Side-chain substitutions in a minibinder against a WbuC family protein

The target was a bacterial cupin fold metalloprotein of the WbuC family.

Target sequence: MPQNPVQIHSDLLDQVVKEARASERRRMNFNFHQLEDPANRMLNAIEPESYIRPHRHLEPPRDEAFFVLRGKGVVVLFKDDGSVEHVCRLDLETEHFGTDIPAGWYHTIVSLQSGSVFYEVKAGPYEPAKAKEFASWAPGDNTPEAAVYLDQLKKIISEFD

Starting sequence of the 64-residue minibinder: MIKKVKLEDGDYEAELEDYSDEEGSGYFIRVYEKGKKKPAYEQVFMGNEDLVVDFANFVVKLLK

Folding the sequences together gives this model.
């Protein structure tokens, strides 16, 4: 007997936003997948102050896609030296629904509105030891430099065409 | 360490296993329907115990 489908409805989004707002990292995921599944499908509720260290997926290379379900944000793609190459907006009001990101880019996602929720898909299975290669030019999580960097990144985003 | 936690729905229970990585600490959760060996839901949850129990109770509502 196959498992029941899970509806992506406002009640689910509200719950994940509640968890994100209560967490120290100010973000929370909800996984539709089991860890061994060949496709990782999840929701990400991300508050604007949540810092996600720029990273890439190379072992193995993993393509990803992000779609906005609520609110707005930006996927930022970086050159290897840390300079911003692309700013990919996710905003329902301007009909920017999603971004497809080929493997190899250093990237991050920045929320620009409280209560934002994004749908993410990428190749699985989940392998924690090889999940992310963090960018050496970006500050680590839970450091005082992280908040400063996030603010700087938001200014770059706002000035990017 | 694995800790078993009772949920609001008596047909389900959760296991919490301490978890940490470079992004923080929390739990690997597994939600089971009693009598089943395979978890109905599993996830790394980066949050405290009160939040993870609330989350697990919500997950059970979605699965039913």
């Amino acid at each position: 007997m196959p498992q029941n489908p899970v509806q992506i409805h406002s009640d689910l989004l509200d719950q994940v936003v509640k968890e994100a707002r209560a967490s120290e990292r100010r973000r929370m995921n909800f996984n539709f997948h089991q860890l061994e599944d060949p496709a990782n499908r999840m929701l990400n509720a991300i508050e604007p102050e949540s810092y996600i260290r720029p990273h890439r997926h190379l072992e193995p290379p993993r393509d990803e896609a992000f779609f906005v379900l609520r609110g707005k944000g930006v996927v930022v793609l970086f050159k290897d030296d840390g300079s911003v190459e692309h700013v990919c907006r996710l905003d329902l009001e301007t009909e920017h629904f999603g971004t497809d990101i080929p493997a190899g880019w250093y990237h991050t996602i920045v929320s620009l509105q409280s209560g934002s929720v994004f749908y993410e898909v990428k190749a699985g299975p989940y392998e924690p030891a090889k999940a992310k290669e963090f960018a050496s030019w970006a500050p680590g999580d839970n450091t005082p430099e992280a908040a400063v960097y996030l603010d700087q990144l938001k200014k770059i985003i706002s000035e990017f065409d | 360490m694995i800790k078993k936690v009772k949920l609001e729905d008596g047909d389900y229970e959760a296991e919490l296993e301490d978890y940490s990585d470079e992004e923080g600490s929390g739990y690997f959760i597994r939600v089971y329907e009693k009598g089943k060996k395979k978890p109905a839901y599993e996830q790394v949850f980066m949050g405290n115990e009160d939040l993870v129990v609330d989350f697990a109770n919500f997950v059970v509502k979605l699965l039913k």

All structures and changes in binding described here were computational predictions, and none was measured in the laboratory.

The predicted effect of Phe28Ile + Ala40Leu + Phe55Pro on binding, judged against the starting design as the first reference, was a reduction. In the reference, binder Phe28 rested on target Leu35, and binder Phe55 on target Glu19 and Phe30. The candidate could not be placed reliably on the target. Proline lacks a backbone amide hydrogen and may have disrupted the helix carrying position 55, although its effect was not isolated.

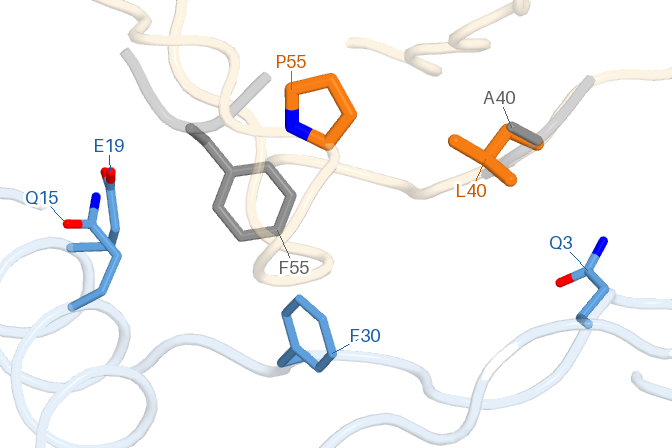
Phe55Pro and Ala40Leu overlaid on the reference pose near target Gln15, Glu19 and Phe30, with old side chains gray, new ones orange and target residues blue. Throughout, dashed lines are the polar contacts of just the one model drawn; only those that persist from model to model count as bonds in the text.

The Tyr41Thr + Val44Ile candidate was predicted to bind less well than the reference. Both positions lay in the binder's fourth strand, where Tyr41 had contacted target Phe30 and hydrogen-bonded to the backbone of target Asn31, while Val44 only grazed target Asn29. No dependable complex emerged, so the loss could not be assigned to either substitution.

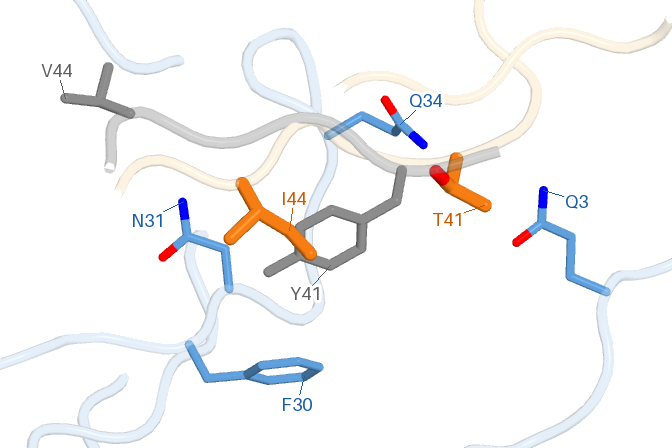
Tyr41Thr and Val44Ile overlaid on the reference pose near target Phe30, Asn31 and Gln34.

Introduced into the reference, Gln43Asn + Phe45Met + Phe55Asn boosted predicted binding. On the fourth strand, Asn43 hydrogen-bonded to target Asn29 and Asn31, and Met45 kept the contact with target Met28 but not that with Glu19. On the helix, Asn55 formed a hydrogen bond to target Glu19. An amide plausibly suited this carboxylate better than the aromatic rings that had flanked it, though the gain belonged to the substitutions jointly. The candidate became the reference.

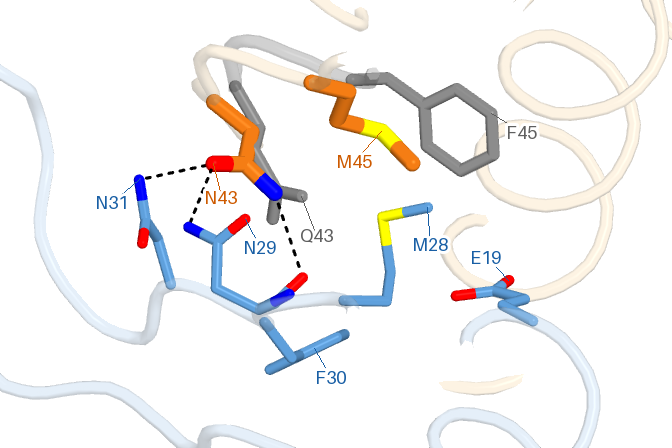
Gln43Asn and Phe45Met beside target Glu19, Met28, Asn29 and Asn31.

The effect of Arg30Ile + Lys38Asn was a reduction in computed binding relative to the reference. The binder's loop residue Lys38 had lain against target Gln34, and its strand residue Arg30 had brushed target Leu35. Neither replacement held a steady contact. Binder Glu23 also shifted its salt bridge from target Lys132 to Arg25 and left target Phe134, so the cost may have been partly indirect.

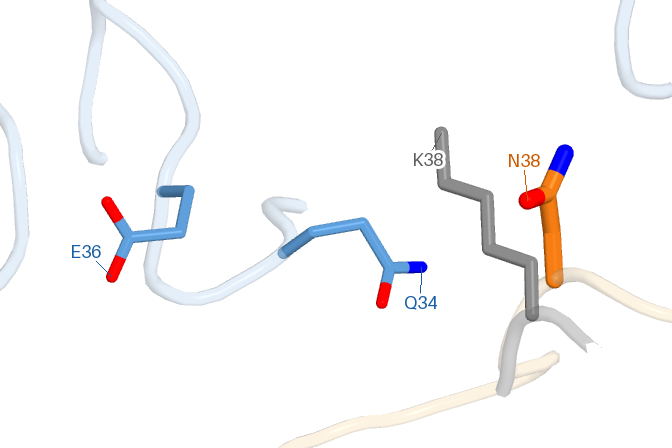
Lys38Asn beside target Gln34 and Glu36.

The Glu42Tyr + Asn55Phe candidate was expected to bind more weakly than the reference. Binder Glu42 had joined the fourth strand to target Asn31, Gln34 and Leu35, and binder Asn55 had hydrogen-bonded to target Glu19. A phenylalanine side chain cannot form that bond, which offered one explanation, but the candidate's position on the target was uncertain and the bulky tyrosine could also have been responsible.

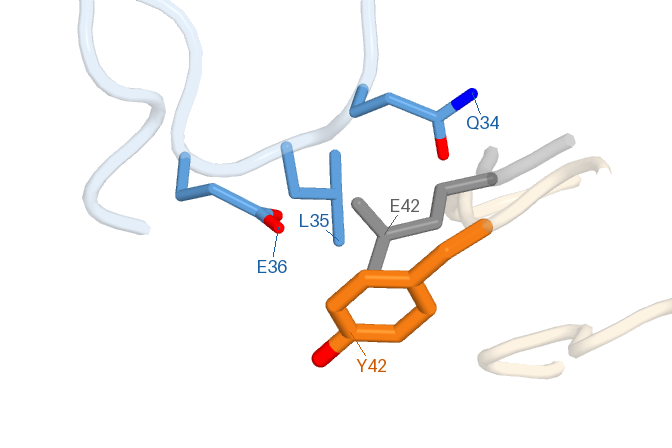
Glu42Tyr beside target Gln34, Leu35 and Glu36.

Swapped into the reference, Ser25Lys + Tyr41Thr strengthened modelled binding. Binder loop position 25 made no steady contact before or after. Thr41 lay against target Gln34, whereas tyrosine had covered target Phe30 and Asn31. Its neighbours changed partners too: the Glu42 backbone bonded to target Gln34 instead of Asn31, Asn43 reached the backbone of target His33, and Val44 met target Leu35. The smaller side chain may have let the strand settle differently, although it had earlier been part of a poorer candidate in another background. Both substitutions were carried forward.

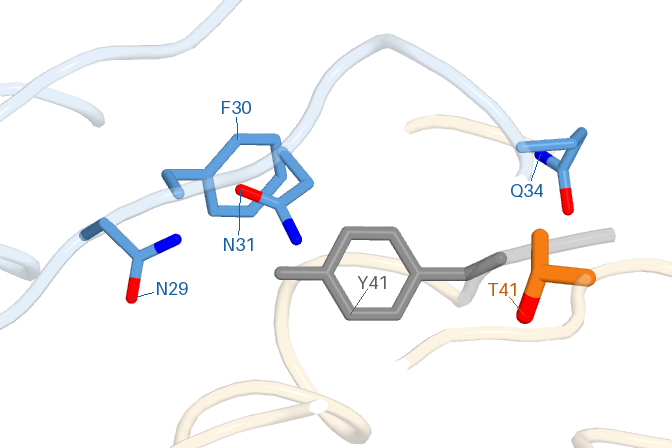
Tyr41Thr beside target Asn29, Phe30, Asn31 and Gln34.

Judged against this new reference, the predicted effect of Phe28Trp + Asp54Thr was weaker binding. Trp28, in the binder's third strand, rested on target Leu35 as phenylalanine had. On the helix, Thr54 lay against target Glu19, which aspartate had only skimmed. These contacts did not explain the decline.

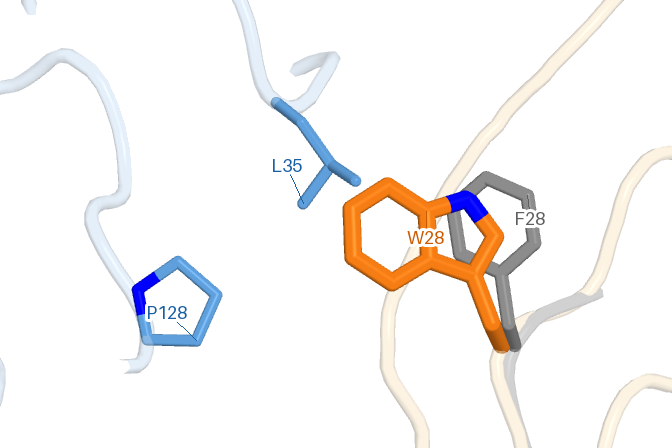
Phe28Trp beside target Leu35 and Pro128.

The Ala40Lys + Leu51Gly candidate was predicted to bind far worse than the reference. Binder Ala40 had been marginal to the interface, but Leu51 had nestled against target Glu19, Ala22 and Ser23, where a target helix gave way to a loop. No credible bound arrangement was found. Glycine removes that packing surface and tends to destabilize helices, making it the likelier, though unproven, cause.

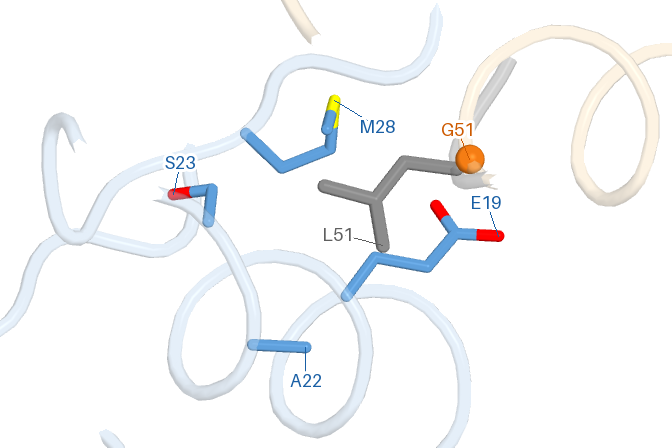
Leu51Gly beside target Glu19, Ala22, Ser23 and Met28.

Placed in the reference, Leu51Tyr + Phe58Met severely impaired computed binding. Both substitutions altered the contact face of the binder helix, where Phe58 had covered target Leu12, Gln15 and Phe30. Tyrosine may have been too large for the leucine site, and methionine a poor substitute for a broad ring, but no trustworthy complex was available to distinguish these possibilities.

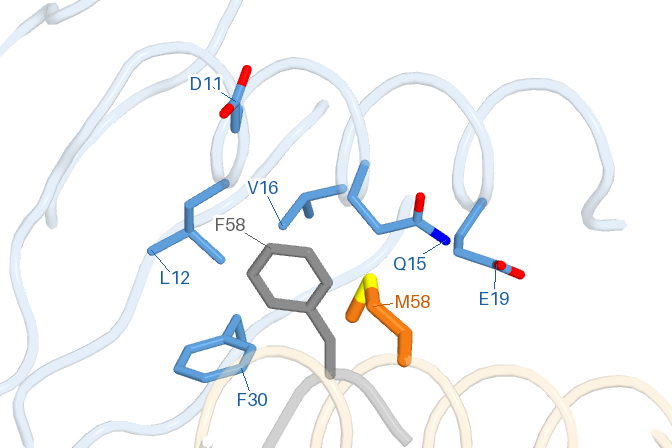
Phe58Met beside target Asp11, Leu12, Gln15 and Phe30.

The effect of Asp54Gln + Val59Phe on predicted binding was an improvement over the reference. On the binder helix, Phe59 kept valine's contact with target Phe30 while offering a larger, aromatic surface. Gln54 remained peripheral, lightly touching target Gln15, Lys18 and Glu19, but removed a negative charge near that glutamate. Either change could have helped. Although binder Thr41 lost its contact with target Gln34, the candidate became the reference.

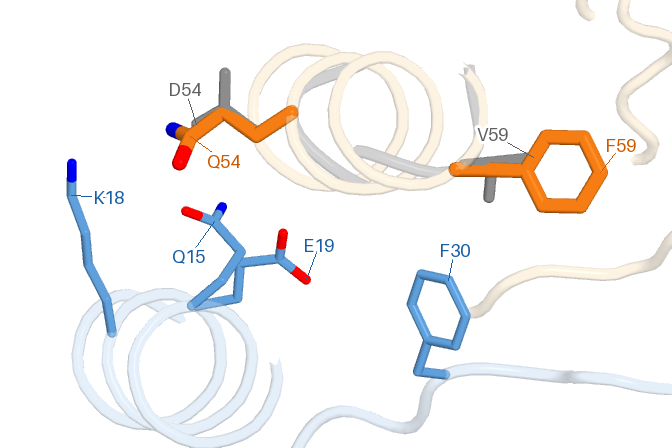
Asp54Gln and Val59Phe beside target Gln15, Lys18, Glu19 and Phe30.

The Met46Arg + Leu51Lys candidate was expected to bind much more weakly than the reference. Binder Met46 had lain along target Arg25, so arginine there may have met repulsion, while lysine brought a charge to the site that leucine had filled beside target Ala22. Both readings were tentative, since the candidate could not be positioned with confidence.

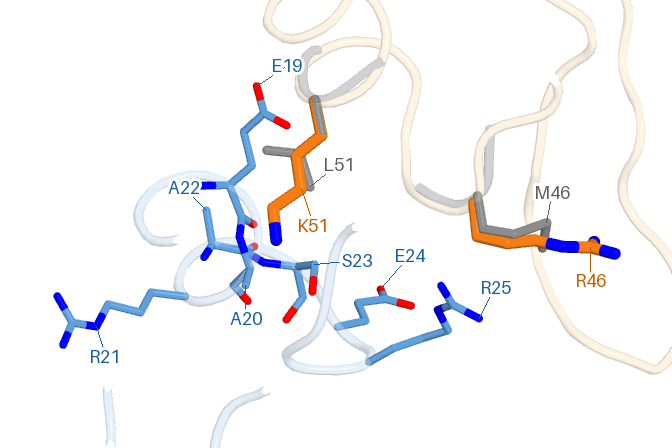
Met46Arg and Leu51Lys overlaid on the reference pose near target Glu19, Ala22, Ser23 and Arg25.

Introduced together, Asn43Gln + Met46Tyr + Leu51Gly greatly weakened modelled binding relative to the reference. Binder Gln43 still engaged target Asn31, now bonding to its backbone, but lacked the bond to target His33. Tyr46 stayed against target Arg25. Gly51, however, scarcely reached target Glu19 and had lost Ala22 and Ser23, and the backbone of binder Asn55 no longer bonded to that glutamate. This suggested a loosened helix contact, without excluding a cost from the strand substitutions.

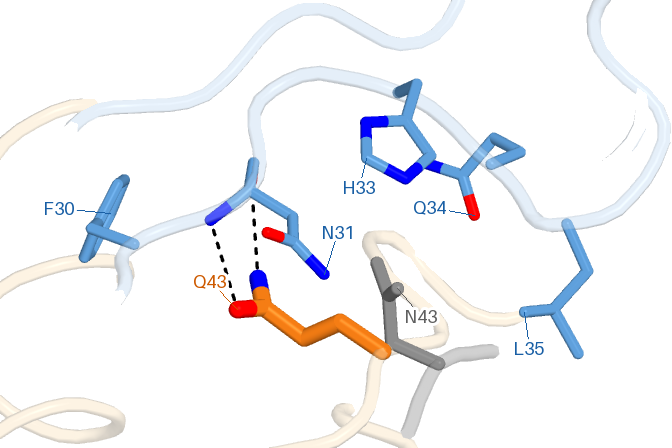
Asn43Gln beside target Phe30, Asn31, His33 and Gln34.

The effect of Asn43Gln alone, judged against the reference, was an improvement in predicted binding. The longer amide kept its hydrogen bond and packing with target Asn31 while giving up the bond to target His33. Elsewhere, binder Met45 moved from target Asn29 to Met28, binder Asp21 and Glu23 gained contact with target Ala129, and binder Glu23 and Glu42 no longer lay close to the like charges of target Asp141 and Glu36, respectively. The benefit may therefore have come from better overall seating. It also pointed to position 46 or 51 as the source of the preceding loss. This return to the starting glutamine was carried forward.

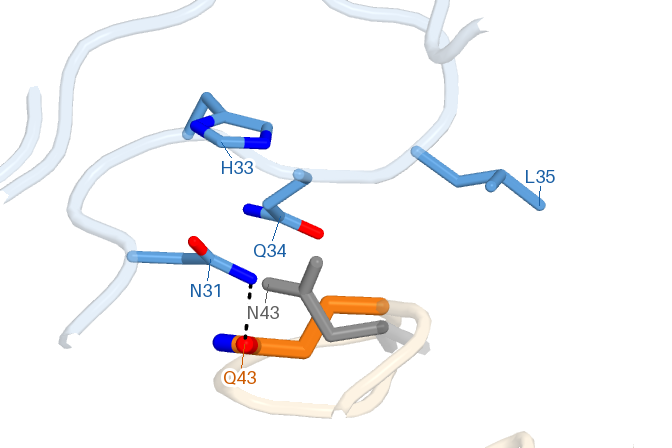
Asn43Gln beside target Asn31, His33, Gln34 and Leu35.

The Glu22Tyr + Ala40Tyr + Leu51Asn candidate was computed to bind far worse than the updated reference. Binder Glu22, in a loop, had only grazed target Ala129, Lys130 and Asp141, and Ala40 had been similarly peripheral. No reliable complex was obtained. Exchanging the well-packed Leu51 for a polar residue seemed the likeliest cause, though the added rings might also have interfered.

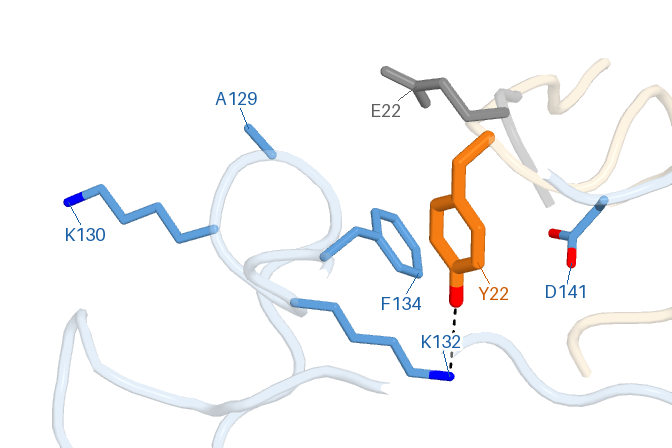
Glu22Tyr beside target Ala129, Lys130, Phe134 and Asp141.

Swapped into the reference on its own, Leu51Lys sharply impaired predicted binding. The binder no longer had a well-defined position on the target, showing that a change at this site alone could produce a large loss. Although target Glu19 was nearby, any attraction to lysine apparently failed to replace the compact nonpolar fit of leucine against target Glu19, Ala22 and Ser23.

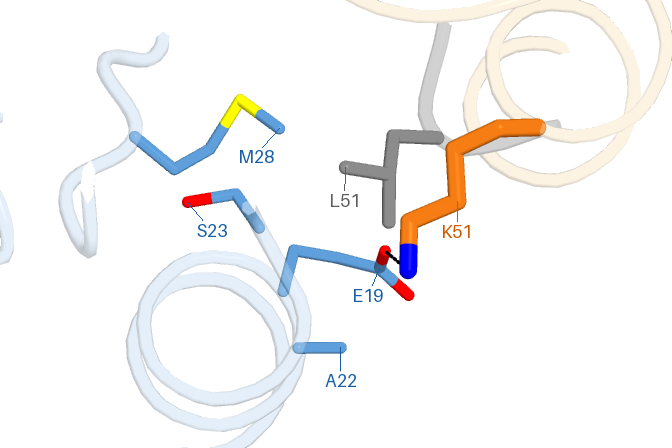
Leu51Lys beside target Glu19, Ala22, Ser23 and Met28.

The predicted effect of Gly10Lys on binding was essentially neutral. This binder loop position made no steady contact with the target as either residue, consistent with its tolerance of a long, charged side chain. The reference was left unchanged.

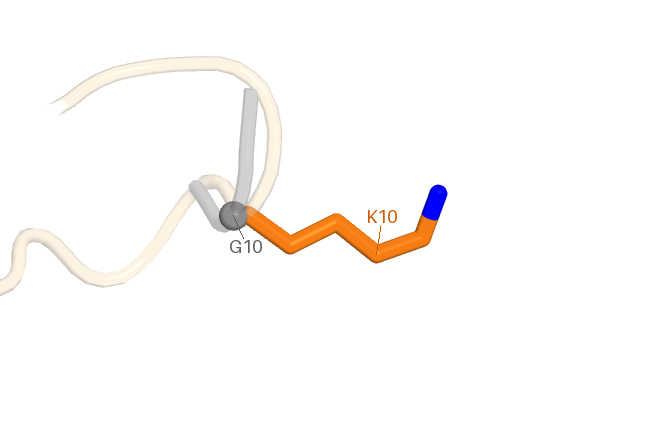
Gly10Lys, with no target residue near enough to be drawn.

The Glu23Tyr + Phe28Trp + Met46Val candidate was predicted to bind much less well than the reference. Binder Glu23 had formed a salt bridge with target Lys132 and a backbone hydrogen bond to target Arg25. Tyrosine lay against target Lys132 and Phe134 but made neither bond. Trp28 and Val46 kept their contacts with target Leu35 and Arg25, yet the backbone bonds from binder Glu42 and Val44 to target Leu35 and Asn31 disappeared. Lost polar interactions plausibly contributed, but no single substitution could be blamed, and Phe28Trp had accompanied a decline before.

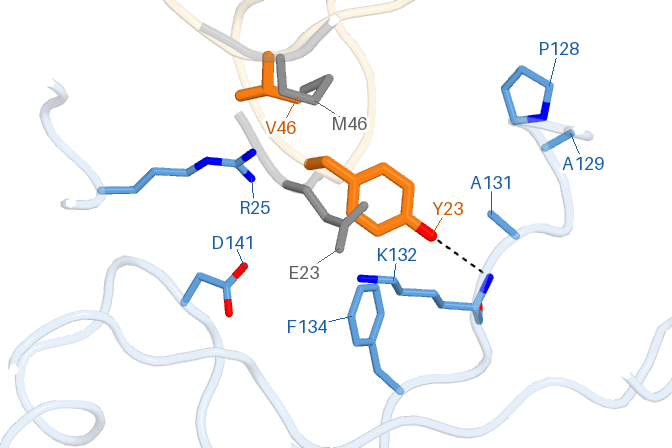
Glu23Tyr and Met46Val beside target Arg25, Ala129, Lys132 and Phe134.

The best design overall was thus the reference obtained with Asn43Gln alone. It differed from the start by Ser25Lys + Tyr41Thr + Phe45Met + Asp54Gln + Phe55Asn + Val59Phe, was predicted to bind far better, and had a confidently modelled interface.

Final sequence: MIKKVKLEDGDYEAELEDYSDEEGKGYFIRVYEKGKKKPATEQVMMGNEDLVVQNANFFVKLLK

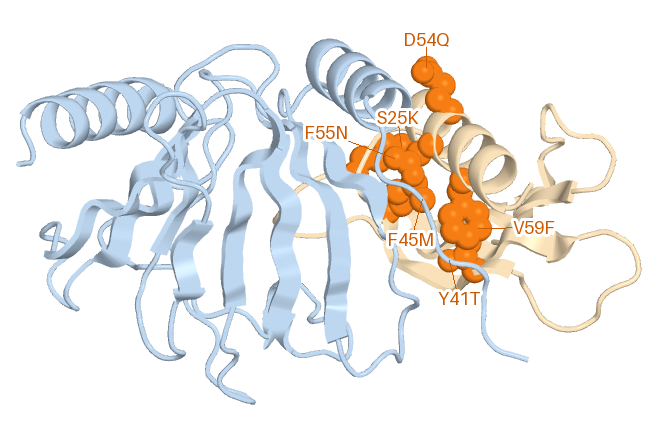
The whole final complex, with the target pale blue, the binder pale orange and side chains that differ from the start as orange spheres.

Taken together, the predictions favored a binder that engaged this target through a helix, a strand and a loop. On the helix, the clearest preference was for leucine at position 51, against target Glu19, Ala22 and Ser23. The favored helix also offered a small amide, Asn55, to target Glu19 and the Asn29 backbone, carried a neutral residue at 54, and covered the patch around target Leu12 and Phe30 with hydrophobic Phe58, Phe59 and Leu62. Support for positions 54, 55, 58 and 59 came only from combined substitutions, and Leu62 was never varied.

On the fourth strand, the predictions favored glutamine over asparagine at 43, facing target Asn31, in the one background where they were compared alone. The best design flanked it with Thr41, backbone hydrogen bonds from Glu42 and Val44, and flexible nonpolar methionines at 45 and 46 against target Met28 and Arg25. Binder Phe28 covered target Leu35 from the third strand, and the acidic loop residue Glu23 paired with target Lys132. Above all, the predictions disfavored replacing Leu51, since every candidate with glycine, tyrosine, asparagine or lysine there fared far worse. With less certainty, they also argued against proline in the helix, tryptophan at 28, replacement of Met46 and loss of the charge at 23.